# Mutating an antibody Fv against a Vibrio iron-sulfur protein

The target was a 2Fe-2S iron-sulfur cluster binding domain-containing protein from Vibrio.

Target sequence: MHTISLNNKQFTAEANDTILQAAEKAGESIYSECRGGFCGACKCKLKSGETIGVRDAIAFLPEGYVLACSVKANSNLVLELDY

Starting Fv, with VH and VL each numbered sequentially: VH: EVQLLESGGGLVQPGGSLRLSCAASGFTFDDPGMNWVRQAPGKGLEWVSSINGYNNQRYYADSVKGRFTISRDNSKNTLYLQMNSLRAEDTAVYYCAGIDSEDKKRVWGQGTTVTVSS VL: DIQMTQSPSSLSASVGDRVTITCRSSQRTLYSLNWYQQKPGKAPKLLIFVVRILQSGVPSRFRGSGSETDFTLTISGLQPEDSATYYCQQSYRHPKTFGGGTKVEIK

Computed backbone of the complex, before any changes:
């Protein structure tokens, strides 16, 4: 289990949760559309921590961003939404 | 393979109500989000509303907030747009748009026409 | 809201020409920028998503580029079937917004 901080709110991620799933279980909202790594809607800025990919994602991302639907926590994370 | 078909358009007076439907075939409504986009005669495209497939989070353009309601019924594979307090500026072709997760592409219906006039 | 400014509003070109359409956003889109083609009486068709990724089945003469707030759609070797209106769209933030469109006509 890891702790995720998203815009100064904290919640836990279970071992197999994607970041998106962990947020949804905690009642937090990260926007998504395809949920499969090809549309880019679920991008979040990774301020600190490590992630592991759980699917092949084809969406192009700015440096320092991850797709919440396509990675899980590999450490405690600090994430930021630009919206 | 995946098809979206809008229906429920028609002529309605200002202040009236109309419910649009978008029937999906070739895929199951699940997690991917769905959208309504409209186009007034001779004008460009305007996003109207979205619904997140997983938690049914709903989003609206400012021009329709409080008047329109997006919803879906997964047992019928159908997306809805309930339009209340209709105005002349709501006159448009309304398109349903979704995502075919298997082919990783966006799918659009052919549109249904709503005309709001006295 | 993120405003999308598209230019030109229309253009006329010959078969075989190279055509460039530009789109500017009022804020960064973080690469959530799409291009659509729409022919009269038809629904829009996605050409390009995430700035530069071609949708399957789209001819390679279509190319997208850009990064921050400035984006282009280029058609290299214009064909008769490319006569259409083209729209950019940001899908980064709600409300999702479209550019005003560029009508491309064949001489």
């Amino acid at each position: 289990m890891h702790t995720i901080s998203l815009n100064n709110k904290q919640f836990t991620a279970e071992a197999n949760d994607t970041i998106l799933q962990a947020a949804e279980k905690a009642g937090e909202s990260i926007y998504s559309e395809c949920r499969g790594g090809f549309c880019g809607a679920c991008k979040c800025k990774l301020k600190s921590g490590e992630t592991i990919g759980v699917r092949d994602a084809i969406a192009f991302l700015p440096e320092g961003y991850v797709l919440a639907c396509s990675v899980k926590a590999n450490s405690n994370l600090v994430l930021e939404l630009d919206y | 393979e995946v098809q979206l078909l809008e229906s429920g358009g028609g002529l309605v007076q200002p202040g009236g109500s109309l419910r649009l439907s978008c029937a999906a075939s070739g895929f199951t409504f699940d997690d991917p989000g769905m959208n309504w986009v409209r186009q007034a005669p001779g004008k460009g495209l305007e996003w109207v509303s979205s619904i997140n497939g997983y938690n049914n989070q709903r989003y609206y353009a400012d021009s329709v907030k409080g008047r329109f309601t997006i919803s879906r019924d997964n047992s019928k594979n159908t997306l809805y747009l309930q339009m209340n307090s209709l105005r002349a500026e709501d006159t448009a072709v309304y398109y349903c748009a979704g995502i075919d997760s298997e082919d990783k592409k966006r799918v659009w219906g052919q549109g249904t026409t709503v005309t709001v006039s006295s | 809201d993120i405003q999308m400014t598209q230019s030109p509003s229309s253009l006329s070109a010959s078969v075989g020409d190279r055509v460039t359409i530009t789109c500017r956003s009022s804020q960064r889109t973080l690469y959530s920028l799409n291009w659509y083609q729409q022919k009269p009486g038809k629904a829009p068709k996605l050409l390009i998503f995430v700035v530069r990724i071609l949708q399957s089945g789209v001819p390679s003469r279509f190319r997208g580029s850009g990064s921050e707030t400035d984006f282009t759609l280029t058609i290299s070797g214009l064909q008769p079937e490319d006569s259409a209106t083209y729209y950019c769209q940001q899908s980064y933030r709600h409300p999702k917004t479209f550019g005003g469109g560029t009508k491309v006509e064949i001489k």

All structures and effects on binding below were computed, not measured, and reflect how a structure prediction model judged the interface.

1. The first candidate combined VH p.Asp31Asn, VH p.Asn52Glu and VL p.Arg93Tyr, and predicted affinity fell sharply. In the parent, VH Asp31 formed a salt bridge with target Arg35, while VL Arg93 hydrogen-bonded to the backbone of target Asp82. Losing these side chains may have hurt, but the candidate could not be placed reliably, and it was dropped.

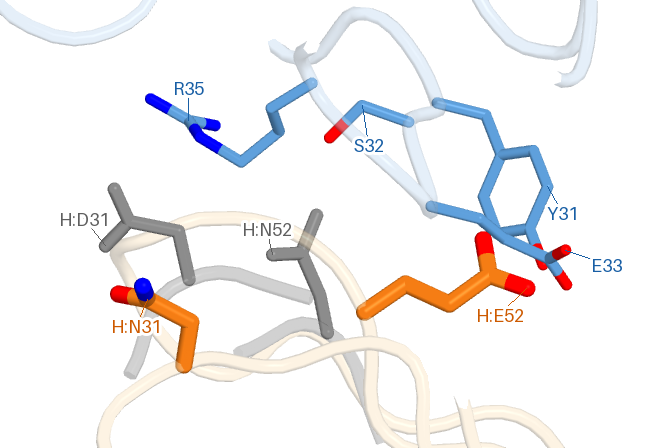
VH p.Asp31Asn and p.Asn52Glu are overlaid on the parent's pose, with old side chains gray, new ones orange, and target Tyr31, Ser32, Glu33 and Arg35 blue. Dashes in these pictures mark polar contacts in a single prediction; the description keeps to bonds found in a majority of the models.

2. With VH p.Tyr54Lys, VL p.Tyr31Trp and VL p.Arg93Leu, the Fv underperformed in silico, so the parent stayed. Originally, VH Tyr54 rested against target Glu24, VL Tyr31 against target Phe60, Leu61 and Pro62, and VL Arg93 against target Tyr83. The new arrangement was too uncertain to show which change was responsible.

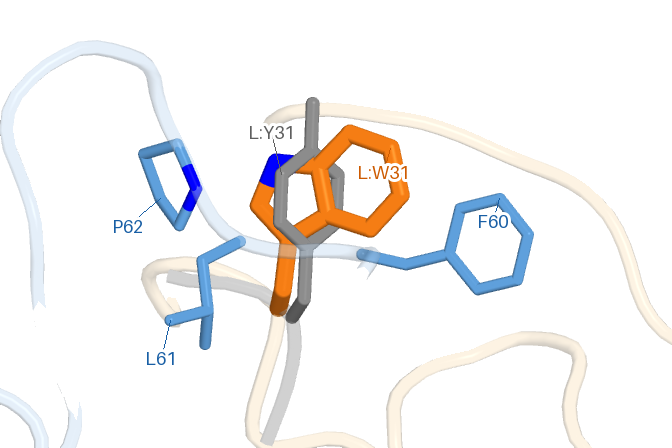
VL p.Tyr31Trp is shown with target Phe60, Leu61 and Pro62.

3. VL p.Ile53Asn raised predicted affinity. The isoleucine in CDR-L2 had only grazed target Ile58, whereas asparagine hydrogen-bonded to the backbone of target Ala59 and Phe60 and packed against Phe60. Its amide probably suited the exposed backbone of this loop, outweighing some packing lost by VL Leu30 and Tyr31. This candidate became the parent.

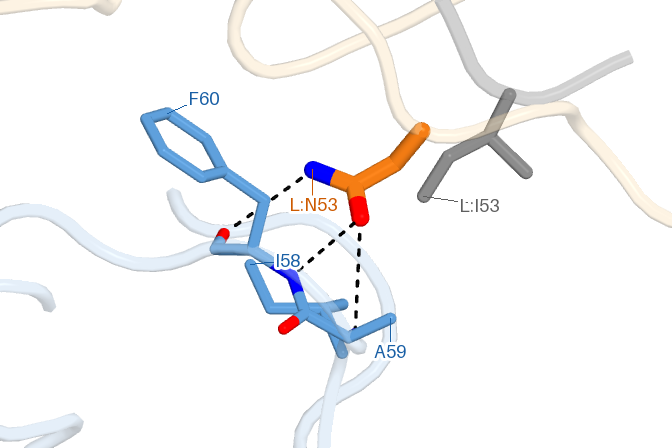
VL p.Ile53Asn is shown with target Ile58, Ala59 and Phe60.

4. VL p.Ser32Arg was predicted to destabilize the complex and was discarded. The CDR-L1 serine had hydrogen-bonded to target Lys43; arginine instead bonded to the backbone of target Gly40 and lay against Gly40 and Ala41. Trading a small partner of that lysine for a bulky, like-charged residue may have cost more than the new contacts returned.

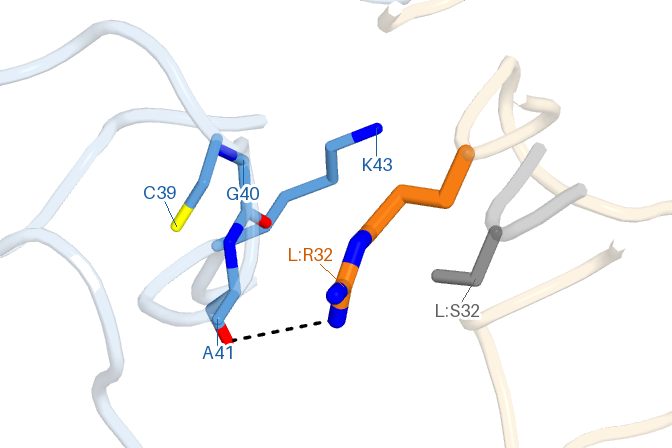
VL p.Ser32Arg appears with target Cys39, Gly40, Ala41 and Lys43.

5. On its own, VH p.Asn52Glu left predicted affinity essentially unchanged. The CDR-H2 asparagine had brushed target Ile30, Tyr31 and Ser32. Glutamate packed against target Tyr31, but a hydrogen bond from VH Gln57 to target Ser29 disappeared, perhaps cancelling the gain. The parent was retained.

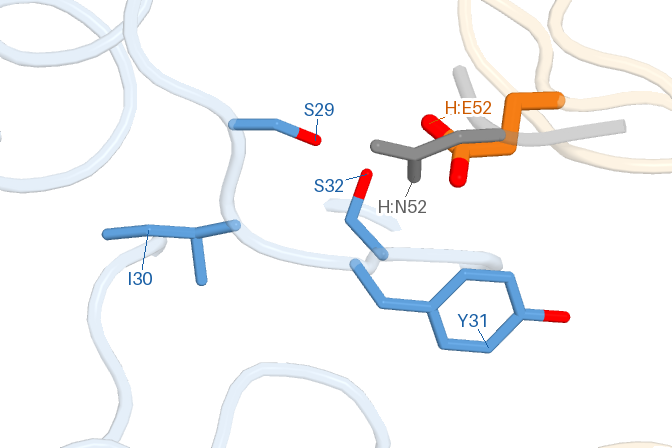
VH p.Asn52Glu is drawn with target Ser29, Ile30, Tyr31 and Ser32.

6. The candidate carrying VL p.Arg52Glu was expected to be a weaker binder and was set aside. Arginine in CDR-L2 had lain against target Phe60, which glutamate hardly reached. A long, cationic side chain likely suited that aromatic ring better than a shorter acid, and packing gained between VL Arg93 and target Tyr83 did not compensate.

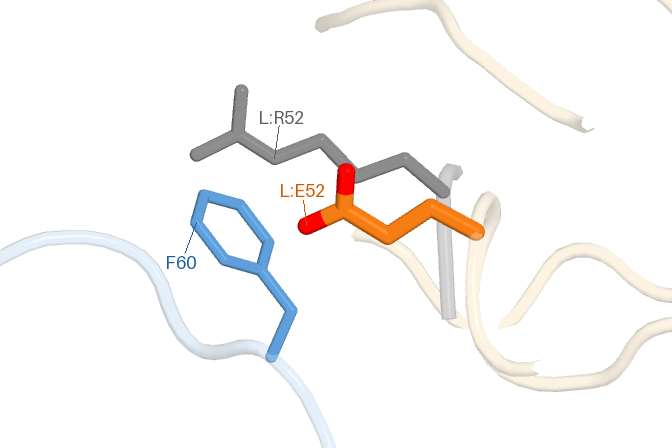
VL p.Arg52Glu is shown with target Phe60.

7. Together, VH p.Asn52Gln, VH p.Lys104Tyr and VL p.His94Arg underperformed the parent by a wide margin in silico. VH Lys104 had packed against target Phe38 and VL His94 against target Tyr31, while VH Asn52 made only glancing contact. Disturbed packing on these rings was a possible cause, but no dependable model of the complex emerged. None of the mutations was kept.

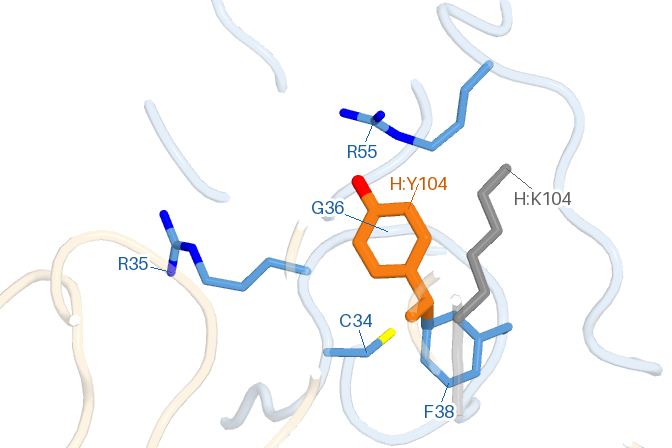
VH p.Lys104Tyr appears with target Cys34, Arg35, Gly36, Phe38 and Arg55.

8. VH p.Pro32Ser made no clear difference to predicted affinity. The CDR-H1 proline had skimmed target Glu33 and Arg35, and serine formed a hydrogen bond to the backbone of target Cys34. Such a bond may do little more than replace one made with water. Proline stayed.

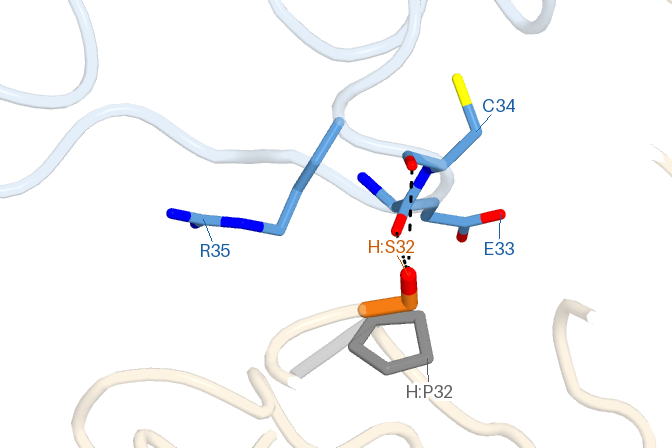
VH p.Pro32Ser is drawn with target Glu33, Cys34 and Arg35.

9. VH p.Lys104Arg performed on a par with the parent in silico and was not adopted. Arginine preserved this CDR-H3 position's packing against target Phe38 and added a hydrogen bond to the backbone of target Gly36. Losses elsewhere may have offset it: VH Gln57 no longer bonded to target Ser29, and VL Lys96 stopped packing against target Tyr31.

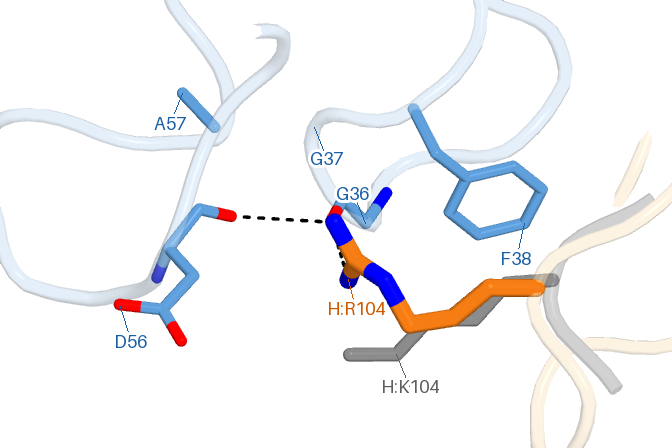
VH p.Lys104Arg is shown with target Gly36, Gly37, Phe38, Asp56 and Ala57.

10. The combination of VH p.Gly33Met, VH p.Asn52Glu and VH p.Lys104Arg was predicted to stabilize the complex. Methionine in CDR-H1 kept glycine's backbone-to-backbone hydrogen bond with target Glu33 and added packing against target Tyr31 and Glu33. VH Arg104 stayed against target Phe38 and bonded to the backbone of target Gly36 and Asp56, while VH Glu52 made only faint contact. Nearby, VH Pro32 settled against target Cys34. Since the other two mutations had each been neutral, methionine was a plausible source of the gain, but it was not tested alone and the effect may have been joint. All three passed into the new parent.

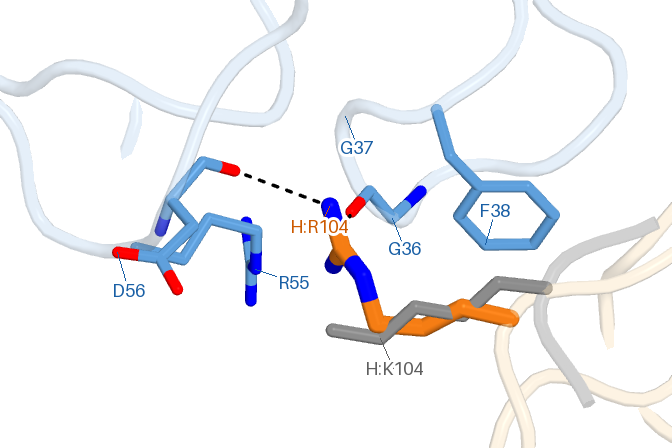
VH p.Lys104Arg appears with target Gly36, Gly37, Phe38, Arg55 and Asp56.

11. After VL p.Tyr92Gln, predicted affinity held steady, and the parent remained. Both residues at this CDR-L3 position hydrogen-bonded to the backbone of target Asp82, suggesting that the aromatic ring was dispensable.

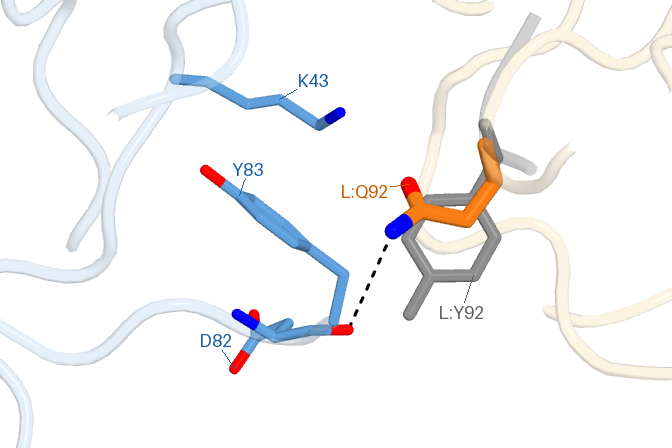
VL p.Tyr92Gln is drawn with target Lys43, Asp82 and Tyr83.

12. VL p.Tyr92Lys was expected to bind about as well as the parent and was not carried forward. Lysine scarcely met target Asp82 and Tyr83, and the bonds from VL positions 92 and 93 to the Asp82 backbone vanished, as did VH Tyr59's packing against target Tyr31. New packing of VL Tyr31 against target Tyr65, and of VL Val50 against target Gly40, may have made up the difference.

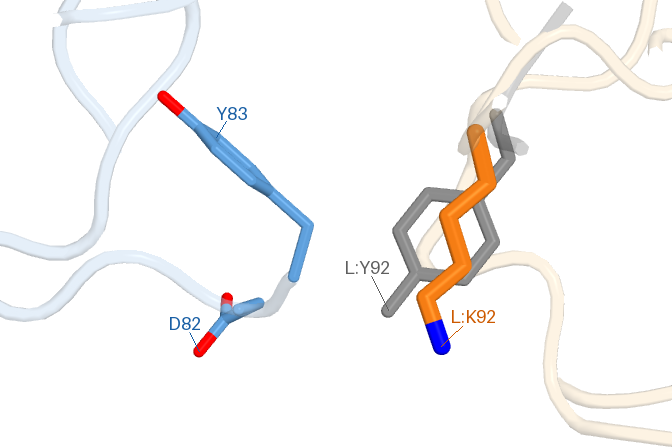
VL p.Tyr92Lys is shown with target Asp82 and Tyr83.

13. With VH p.Tyr54Asp, VH p.Asp100Tyr and VL p.Arg52Phe, predicted affinity fell steeply, and the candidate was rejected. VH Tyr54 had rested against target Glu24 and Arg35, VL Arg52 had packed against target Phe60, and VH Asp100 had just reached target Phe38. An aspartate near target Glu24 could have been repelled, but without a trustworthy structure or separate tests, the cause stayed open.

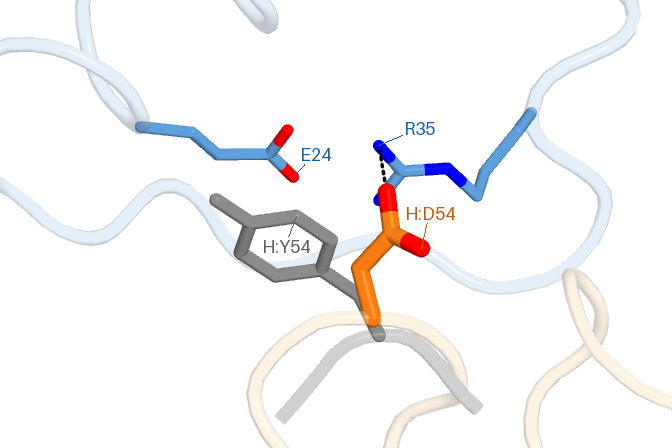
VH p.Tyr54Asp appears with target Glu24 and Arg35.

14. VH p.Tyr59Ile, VL p.Leu30Ile and VL p.Tyr31Asn gave a candidate expected to be a weaker binder, so the parent stood. The Fv shifted on the target, and neither tyrosine's replacement held a lasting contact. VL Leu30 had made a backbone hydrogen bond to target Lys43 and packed against Lys43, Tyr65 and Asp82; isoleucine met only target Tyr83. Even the backbone bond between VH Met33 and target Glu33 was lost, suggesting that one or more of the replaced residues had helped seat the whole Fv.

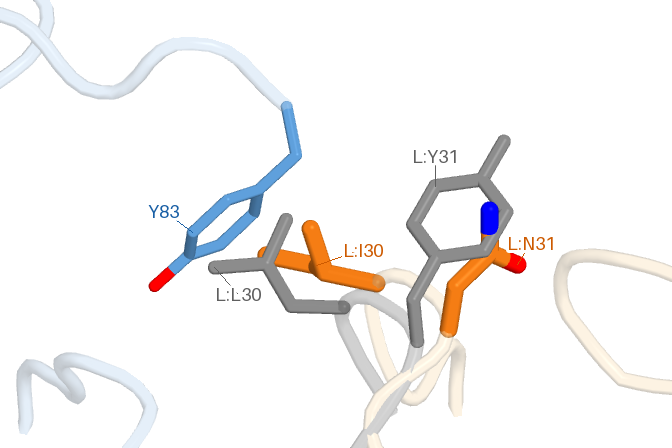
VL p.Leu30Ile and p.Tyr31Asn are shown with target Tyr83, with the parent overlaid on the candidate's pose.

15. VH p.Ile99Tyr outperformed the parent in silico and was kept. Isoleucine in CDR-H3 had packed against target Glu33, Cys34 and Phe38. Tyrosine maintained those contacts, extended to target Cys39 and hydrogen-bonded to target Glu33. A larger ring with a polar tip apparently suited this partly nonpolar, partly acidic patch.

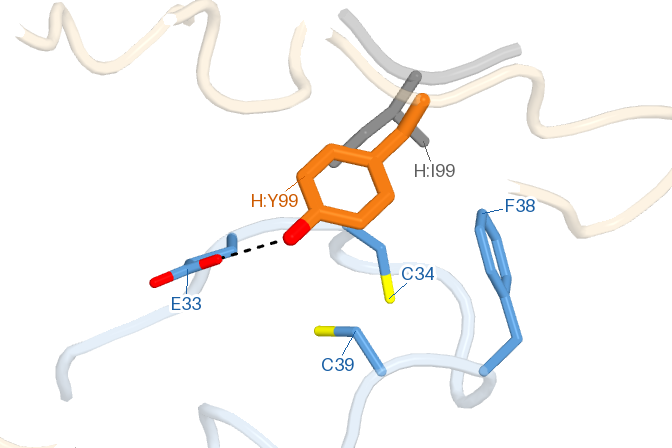
VH p.Ile99Tyr is drawn with target Glu33, Cys34, Phe38 and Cys39.

Candidate 15 was the best design overall, carrying VH p.Gly33Met, p.Asn52Glu, p.Ile99Tyr and p.Lys104Arg together with VL p.Ile53Asn. It far outperformed the starting Fv in silico, although confidence in its modelled interface was only moderate.

Final sequence: VH: EVQLLESGGGLVQPGGSLRLSCAASGFTFDDPMMNWVRQAPGKGLEWVSSIEGYNNQRYYADSVKGRFTISRDNSKNTLYLQMNSLRAEDTAVYYCAGYDSEDRKRVWGQGTTVTVSS VL: DIQMTQSPSSLSASVGDRVTITCRSSQRTLYSLNWYQQKPGKAPKLLIFVVRNLQSGVPSRFRGSGSETDFTLTISGLQPEDSATYYCQQSYRHPKTFGGGTKVEIK

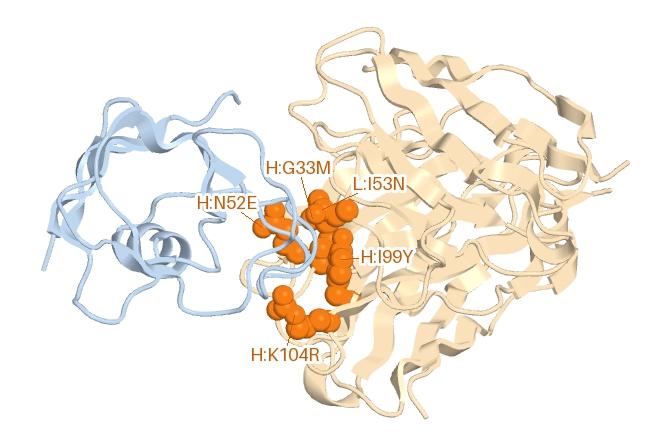
The whole final complex is shown with the target pale blue, the Fv pale orange and the side chains that differ from the start as orange spheres.

The predictions favored a binder that combined packing with hydrogen bonds to the backbone of the target's loops. Along target Tyr31 to Cys39, they preferred tyrosine to isoleucine at VH 99. They also favored a flexible, nonpolar methionine at VH 33 and a hydrogen-bonding arginine at VH 104, with a gain seen only in their combination with VH Glu52. Around target Phe60, they preferred a small amide at VL 53 and arginine over an acid at VL 52.

The rest of the modelled interface included VL Leu30 and Ser32 at target Lys43, VL Tyr31 at target Phe60 and Pro62, and VH Tyr54 at target Glu24 and Arg35. In CDR-L3, VL Arg93, His94 and Lys96 engaged target Asp82, Tyr31 and Glu33, respectively. VH 32 and VL 92 tolerated the substitutions tried, without benefit. The predictions argued against a bulky cation at VL 32 and against changing several established contact residues at once, and an added hydrogen bond did not always raise predicted affinity.